Scientist: The target is a plasmid stabilization system protein from Idiomarinaceae: MNTARTLVNYTHVSQVTLTILIRYMNQFIGEVEASAIARELVLATESKLANNPKQFPVCPELEMLGITDYRQVTYKKYKVLFRLDESKQEAHVMALMRQKQSAQQLLIDYVIKAPT

The starting nanobody, numbered sequentially, is: EVQLVESGGGTVQPGGSLRLSCEVSGTWDLIDRIGWDRQAPGKQRELVATIASSGRINYADSVKGRFAISRDKDKNTVYLEMNNLKPEDTAVYYCDVISLLRTPDRPRHSWGQGTQVTVSS

Structure prediction before any mutation:
């Protein structure tokens, strides 16, 4: 039986983190190249999550802290945190960042410190 | 959140010129491209011109050489300069902001309310 493709949506926090990532890259490679890499990352994320998003593990850093509802997919130097909404067959991207960035610190900055 | 305000429409004679403006409030970092669509009565909406975040510009064949799209980042505005206007250019013109990301609440496209362009003798 063919399964429907998983739809990828982006949260407000993910929009903020992608904006930060683009601006970070812009400092080193310029706006055109930074935008191209951002588009590449978005397309790769959607492609990877389309057909079996459960194959991707819980984010290891967050799992060590007892947080188990954020999964991680990687692409080149980047990582993407997402949650699954299986009832709607959707993946909700929560953050996009460089692999070296701390998922824990990002949650502190955008979940805990931004109460509204 | 992106808000759009189109302006610059009006009535002109054949051969005349108009300049449409689309003021885009909000951050441009996640905009993939901005463009203009038009819809004449009884016809399907058609793409007129786009300008991408990279600066790449595309035009529909029917307007190439007559219309020019440009962007002023300092004023958060995209312009469509329309020259040598013809009766077949009569339509409602819509600014169309295409976002890089799809959100749960809305599709990638954001359109304004439109501005009427009428070319008549």
């Amino acid at each position: 039986m063919n399964t429907a493709r998983t739809l990828v949506n982006y949260t407000h926090v993910s929009q903020v983190t992608l904006t930060i990532l683009i601006r970070y890259m812009n400092q080193f490679i310029g706006e055109v190249e930074a935008s191209a890499i951002a588009r590449e990352l978005v397309l790769a994320t959607e492609s990877k999550l389309a057909n079996n998003p459960k194959q991707f593990p819980v984010c290891p850093e967050l799992e060590m802290l007892g947080i188990t509802d954020y999964r991680q997919v990687t692409y080149k130097k980047y990582k993407v945190l997402f949650r699954l909404d299986e009832s709607k067959q959707e993946a909700h991207v929560m953050a996009l960042m460089r692999q070296k960035q701390s998922a824990q610190q990002l949650l502190i900055d955008y979940v805990i410190k931004a109460p509204t | 959140e992106v808000q759009l305000v189109e302006s610059g429409g009006g009535t002109v004679q054949p051969g005349g010129s108009l300049r449409l403006s689309c003021e885009v409030s909000g951050t441009w970092d996640l905009i993939d491209r901005i463009g203009w669509d038009r819809q004449a009565p009884g016809k399907q909406r058609e793409l007129v011109a786009t300008i991408a975040s990279s600066g790449r510009i595309n035009y529909a064949d029917s307007v190439k050489g007559r219309f020019a799209i440009s962007r002023d980042k300092d004023k958060n505005t995209v312009y469509l300069e329309m020259n040598n206007l013809k009766p077949e250019d009569t339509a409602v013109y819509y600014c169309d902001v295409i976002s890089l990301l799809r959100t749960p609440d809305r599709p990638r496209h954001s359109w304004g309310q439109g501005t009427q362009v009428t070319v008549s003798s």

Colleague: Every structure and outcome here is a model's prediction of the interface, not a laboratory measurement.

Scientist: What does L to S at position 101 of the binder do?

Colleague: Computed binding goes down sharply. L101, in CDR3, rests against the target's Y10, Q15, L18 and V42. Small, polar serine probably cannot fill that largely greasy patch, and the variant has no reliable pose.

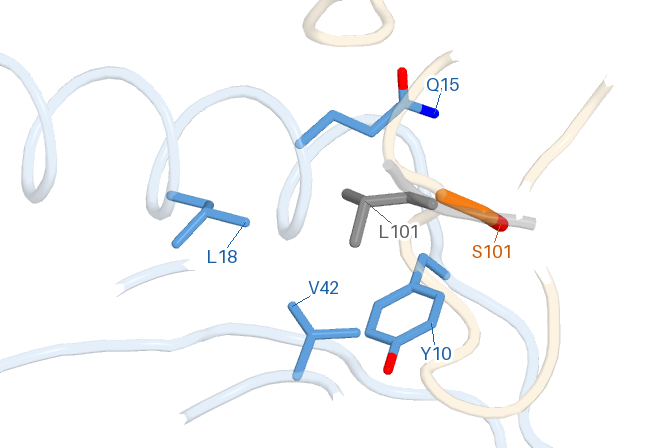
L to S at position 101, overlaid on the earlier pose near Y10, Q15, L18 and V42, with old side chain gray, new orange and target blue. Each close-up shows one of several predicted models, with close polar atoms joined by dashes; the text goes by what most predictions agree on, which may be fewer bonds.

Scientist: And D to F at position 29, with R to F at position 102?

Colleague: Another large drop in computed binding, with the pose uncertain. In CDR1, D29 forms a salt bridge with target R23, which phenylalanine cannot do. In CDR3, R102 touches target L7 and makes a backbone hydrogen bond with Y10. Either edit could be responsible.

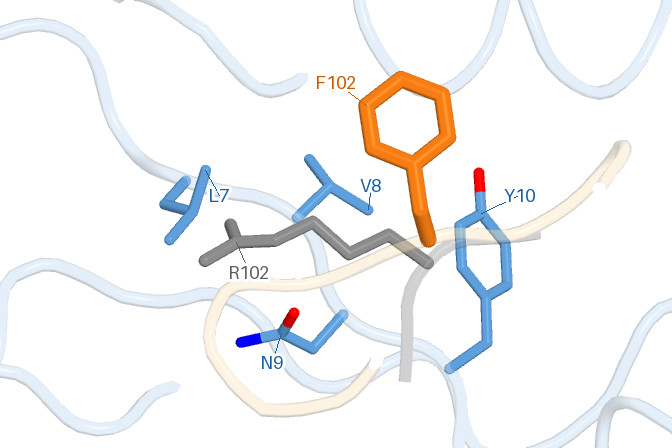
R to F at position 102, overlaid on the earlier pose near target L7, V8, N9 and Y10.

Scientist: What about L to V at position 30, with S to R at position 54?

Colleague: Computed binding goes down, and the placement is doubtful. L30, in CDR1, lies against target Q15 and L18, while S54, in CDR2, only grazes V32. Valine may be too short, or arginine too bulky.

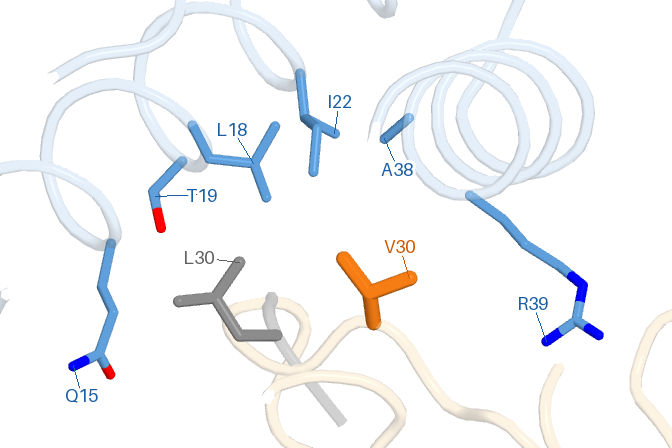
L to V at position 30, near target Q15, L18 and I22.

Scientist: L to V at position 100?

Colleague: Computed binding goes down steeply, leaving no trustworthy pose. This CDR3 leucine leans on target R39 and V42. Valine is also hydrophobic, so its shorter reach or different branching is the likely problem.

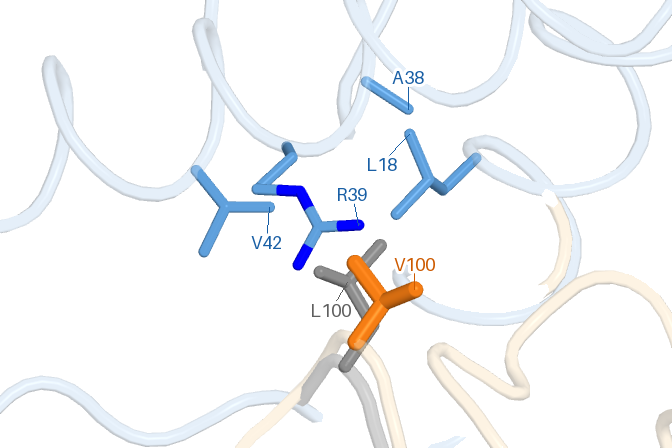
L to V at position 100, near target R39 and V42.

Scientist: How about L to H at position 30, with R to H at position 108?

Colleague: Computed binding holds about level, so the baseline stays. H30 keeps target Q15 and L18 and adds hydrogen bonds to T19 and the Q15 backbone. However, CDR3 position 108 loses its salt bridge with target E46, and binder D29 lets go of T19 and R23. Gains and losses may cancel.

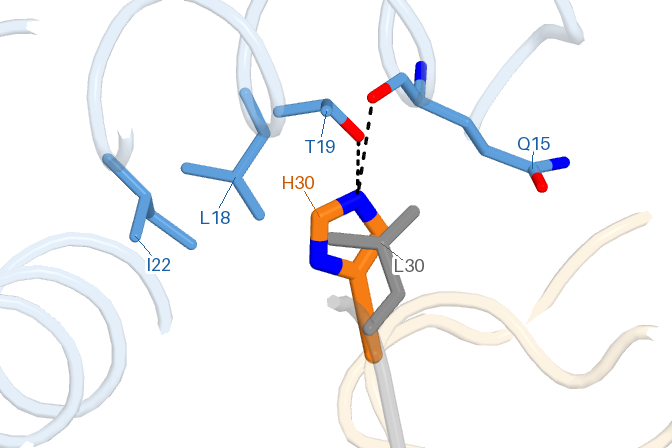
L to H at position 30, near target Q15, L18 and T19.

Scientist: L to F at position 101?

Colleague: Down goes computed binding, with no dependable pose. Phenylalanine is greasy like leucine, but its rigid ring may fit poorly among target Y10, L18 and V42.

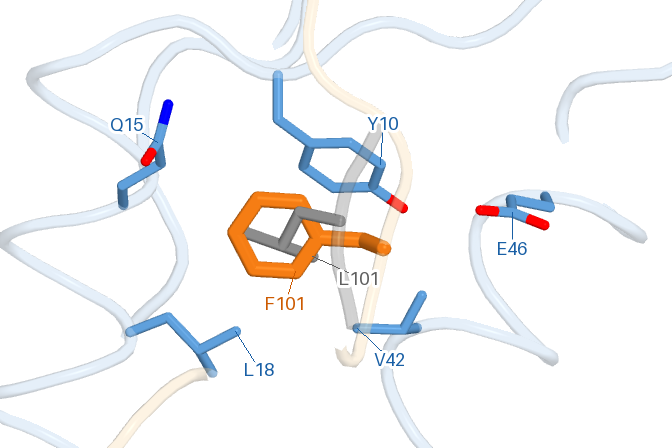
L to F at position 101, near target Y10, L18 and V42.

Scientist: And I to G at position 98, with R to S at position 106?

Colleague: Computed binding is essentially unchanged. Neither CDR3 position touches the target consistently, before or after, which may explain the tolerance. These edits are not kept.

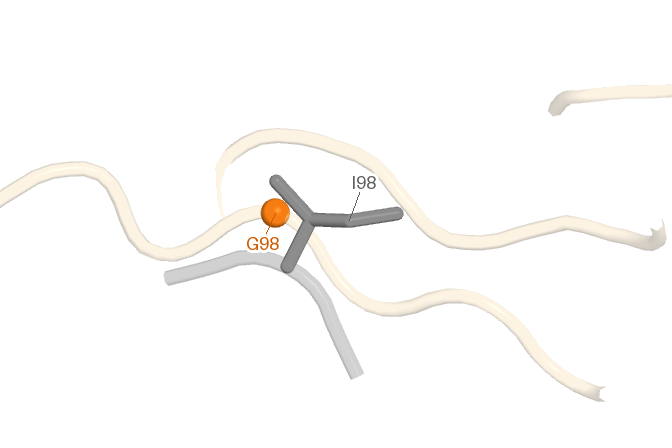
I to G at position 98, with no target residue close enough to draw.

Scientist: What does L to Y at position 101 do?

Colleague: Computed binding goes down, and the pose is again unsettled. With serine and both rings faring worse, the target patch around Y10 and L18 seems to prefer leucine's size and shape.

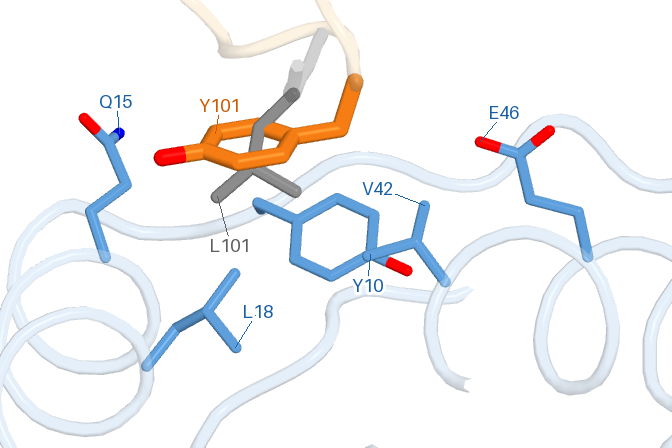
L to Y at position 101, near target Y10, L18 and V42.

Scientist: D to E at position 29?

Colleague: Computed binding goes up, and this becomes the baseline. Aspartate touches target T19 and pairs with R23. Glutamate keeps the salt bridge and lies along I22 and R23, while binder T27 picks up T19. The extra methylene probably adds packing without sacrificing charge.

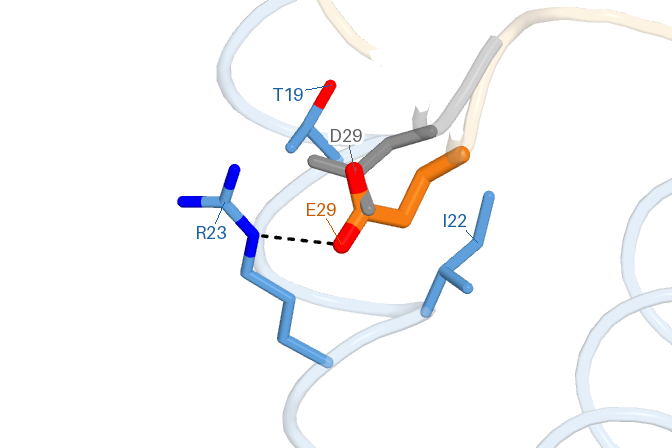
D to E at position 29, near target T19, I22 and R23.

Scientist: T to Y at position 27?

Colleague: Computed binding goes up again, so Y27 joins E29 in the baseline. Threonine at this CDR1 position reaches only target T19, whereas tyrosine also covers V16, plausibly burying more of the helix. A close approach between binder R33 and target R39, both positive, disappears too.

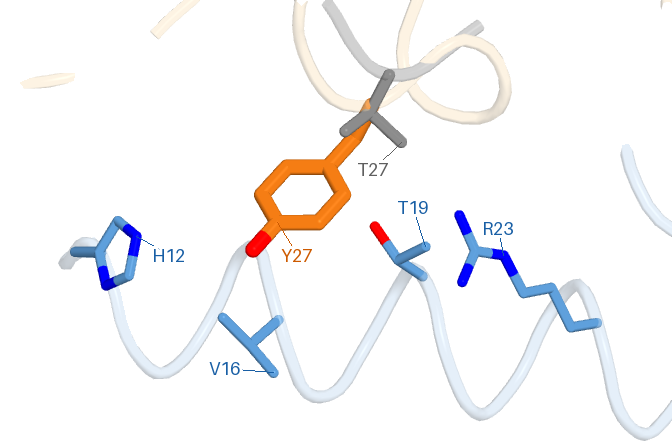
T to Y at position 27, near target V16 and T19.

Scientist: What about L to F at position 30, with S to Q at position 53?

Colleague: The pair sends computed binding far down. F30 still meets target Q15 and L18, but CDR2 position 53 loses its light touch on S35. Binder Y27 also leaves V16, E29 leaves T19, and framework R71 loses its salt bridge with target E31. Either larger side chain might be shifting the binder.

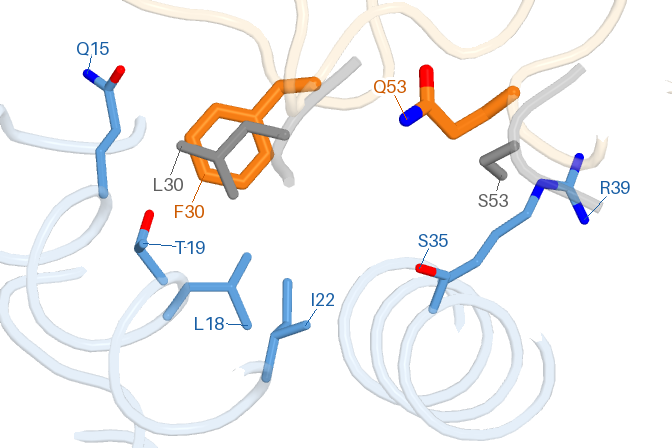
L to F at position 30 and S to Q at position 53, near target Q15, L18 and S35.

Scientist: And P to A at position 104, with D to S at position 105?

Colleague: Computed binding goes up, and both CDR3 edits enter the baseline. P104 sits against target N9, whereas alanine just brushes N9 and Y10. Position 105 makes no lasting contact either way. The contacts don't explain the gain, and neither edit can be credited alone.

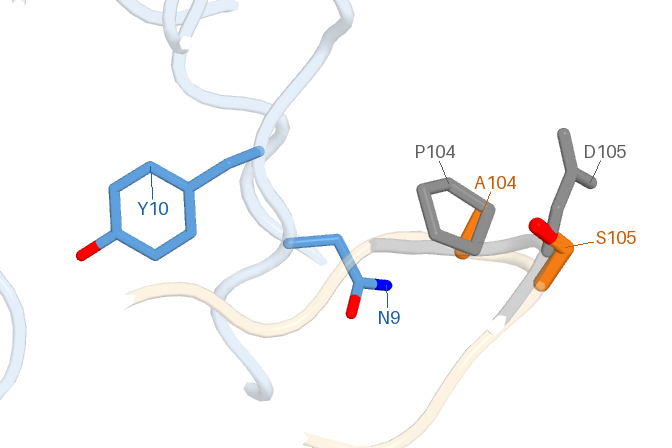
P to A at position 104 and D to S at position 105, near target N9 and Y10.

Scientist: L to I at position 30, with L to D at position 101?

Colleague: Computed binding goes down a long way, and no convincing pose emerges. Both leucines normally touch target Q15 and L18. Burying aspartate's charge there is probably costly, though isoleucine may contribute.

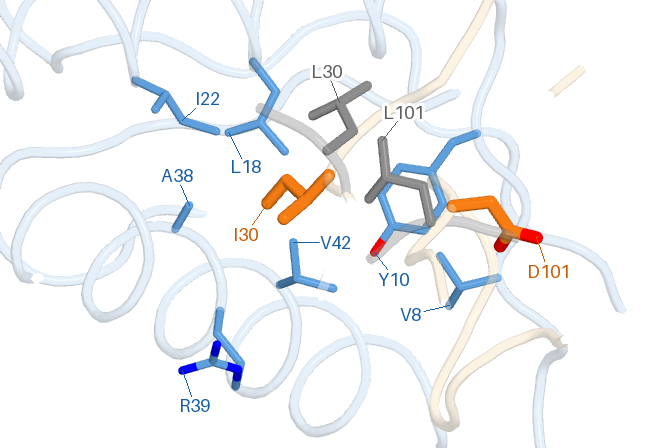
L to I at position 30 and L to D at position 101, overlaid on the earlier pose near target Y10, L18 and V42.

Scientist: What happens with Y to T at position 27?

Colleague: Reverting takes computed binding down. Threonine keeps target T19 but gives up V16, supporting the idea that tyrosine's reach matters.

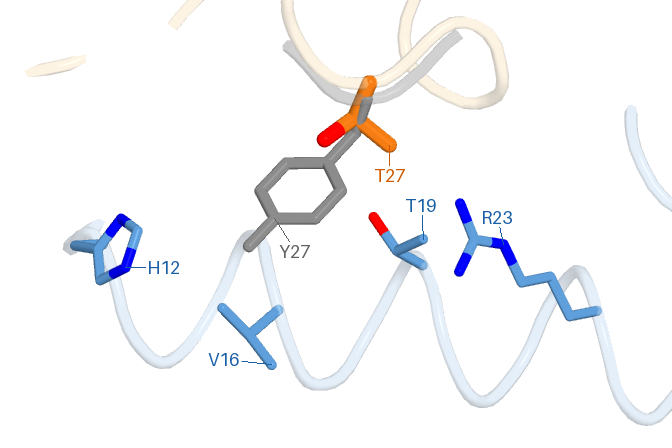
Y to T at position 27, near target V16 and T19.

Scientist: L to Q at position 30, with S to A at position 53?

Colleague: There is a large fall in computed binding, and the placement is unclear. Glutamine may suit target L18 poorly, while alanine removes a hydroxyl from a residue skimming target V32 and S35. Their effects can't be separated.

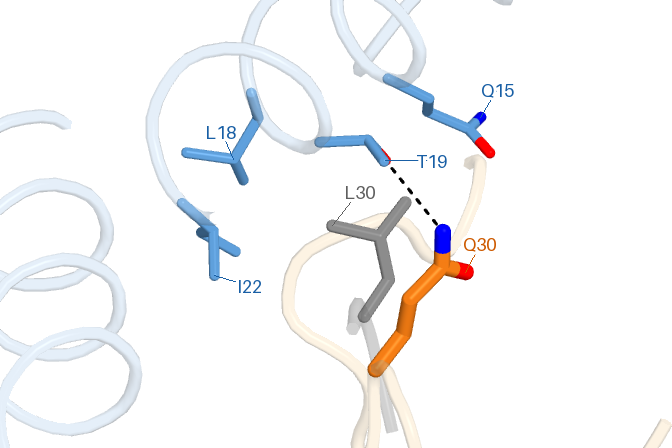
L to Q at position 30, near target Q15 and L18.

Scientist: How about E to R at position 29, with S to G at position 54?

Colleague: Computed binding goes down heavily. R29 puts a positive charge beside target R23 and pairs with E31 instead, while binder R71 loses its bridge to E31. Binder E1 loses a hydrogen bond with Q15, and position 54 no longer grazes V32. Charge reversal is a plausible cause, but it isn't isolated.

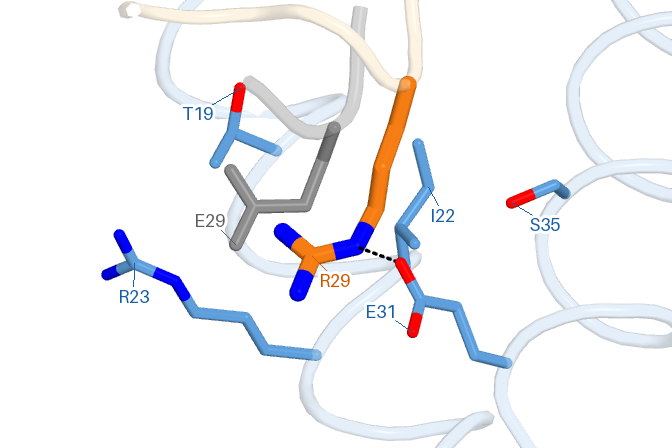
E to R at position 29, near target R23 and E31.

Scientist: And Y to M at position 27, with S to G at position 53?

Colleague: Computed binding goes down. Methionine keeps target V16 and T19 and adds Q15, while position 53 still skims S35 but leaves V32. A flexible chain may pack less well than a ring, or glycine may loosen CDR2.

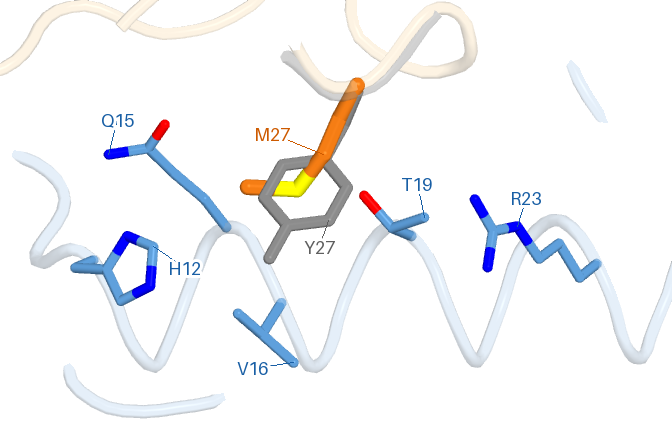
Y to M at position 27, near target Q15, V16 and T19.

Scientist: Which design comes out best?

Colleague: The one carrying Y27, E29, A104 and S105, with computed binding far above the start and a confidently predicted interface: EVQLVESGGGTVQPGGSLRLSCEVSGYWELIDRIGWDRQAPGKQRELVATIASSGRINYADSVKGRFAISRDKDKNTVYLEMNNLKPEDTAVYYCDVISLLRTASRPRHSWGQGTQVTVSS

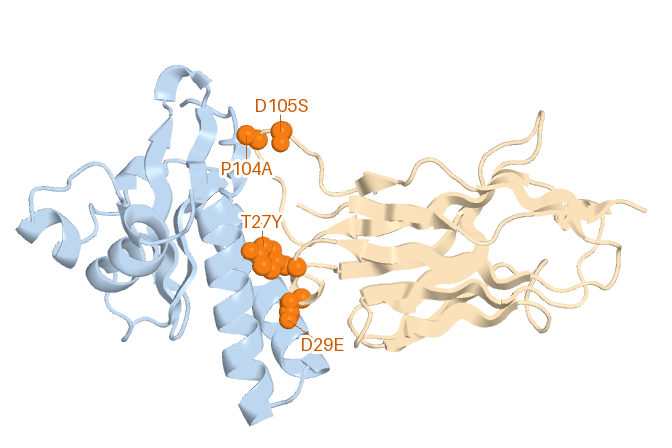
The final complex, with target pale blue, binder pale orange and side chains that differ from the start as orange spheres.

Scientist: So what does this target want from a binder?

Colleague: The predictions favor leucines in CDR3, with L101 against target Y10, Q15, L18 and V42, and L100 against R39. Beside them, binder R102 hydrogen-bonds to the target strand's backbone at V8 and Y10.

In CDR1, they favor tyrosine at 27 over target V16 and T19, glutamate at 29 beside R23, and leucine at 30 against Q15 and L18, although histidine is tolerated there in one pairing. Binder D32 and R71 add salt bridges to target R39 and E31. Alanine at 104 and serine at 105 are favored together.

They disfavor small polar or aromatic residues at 101 and valine at 100. Less certainly, since these edits come paired, avoid burying a charge at 101 or removing the negative charge at 29.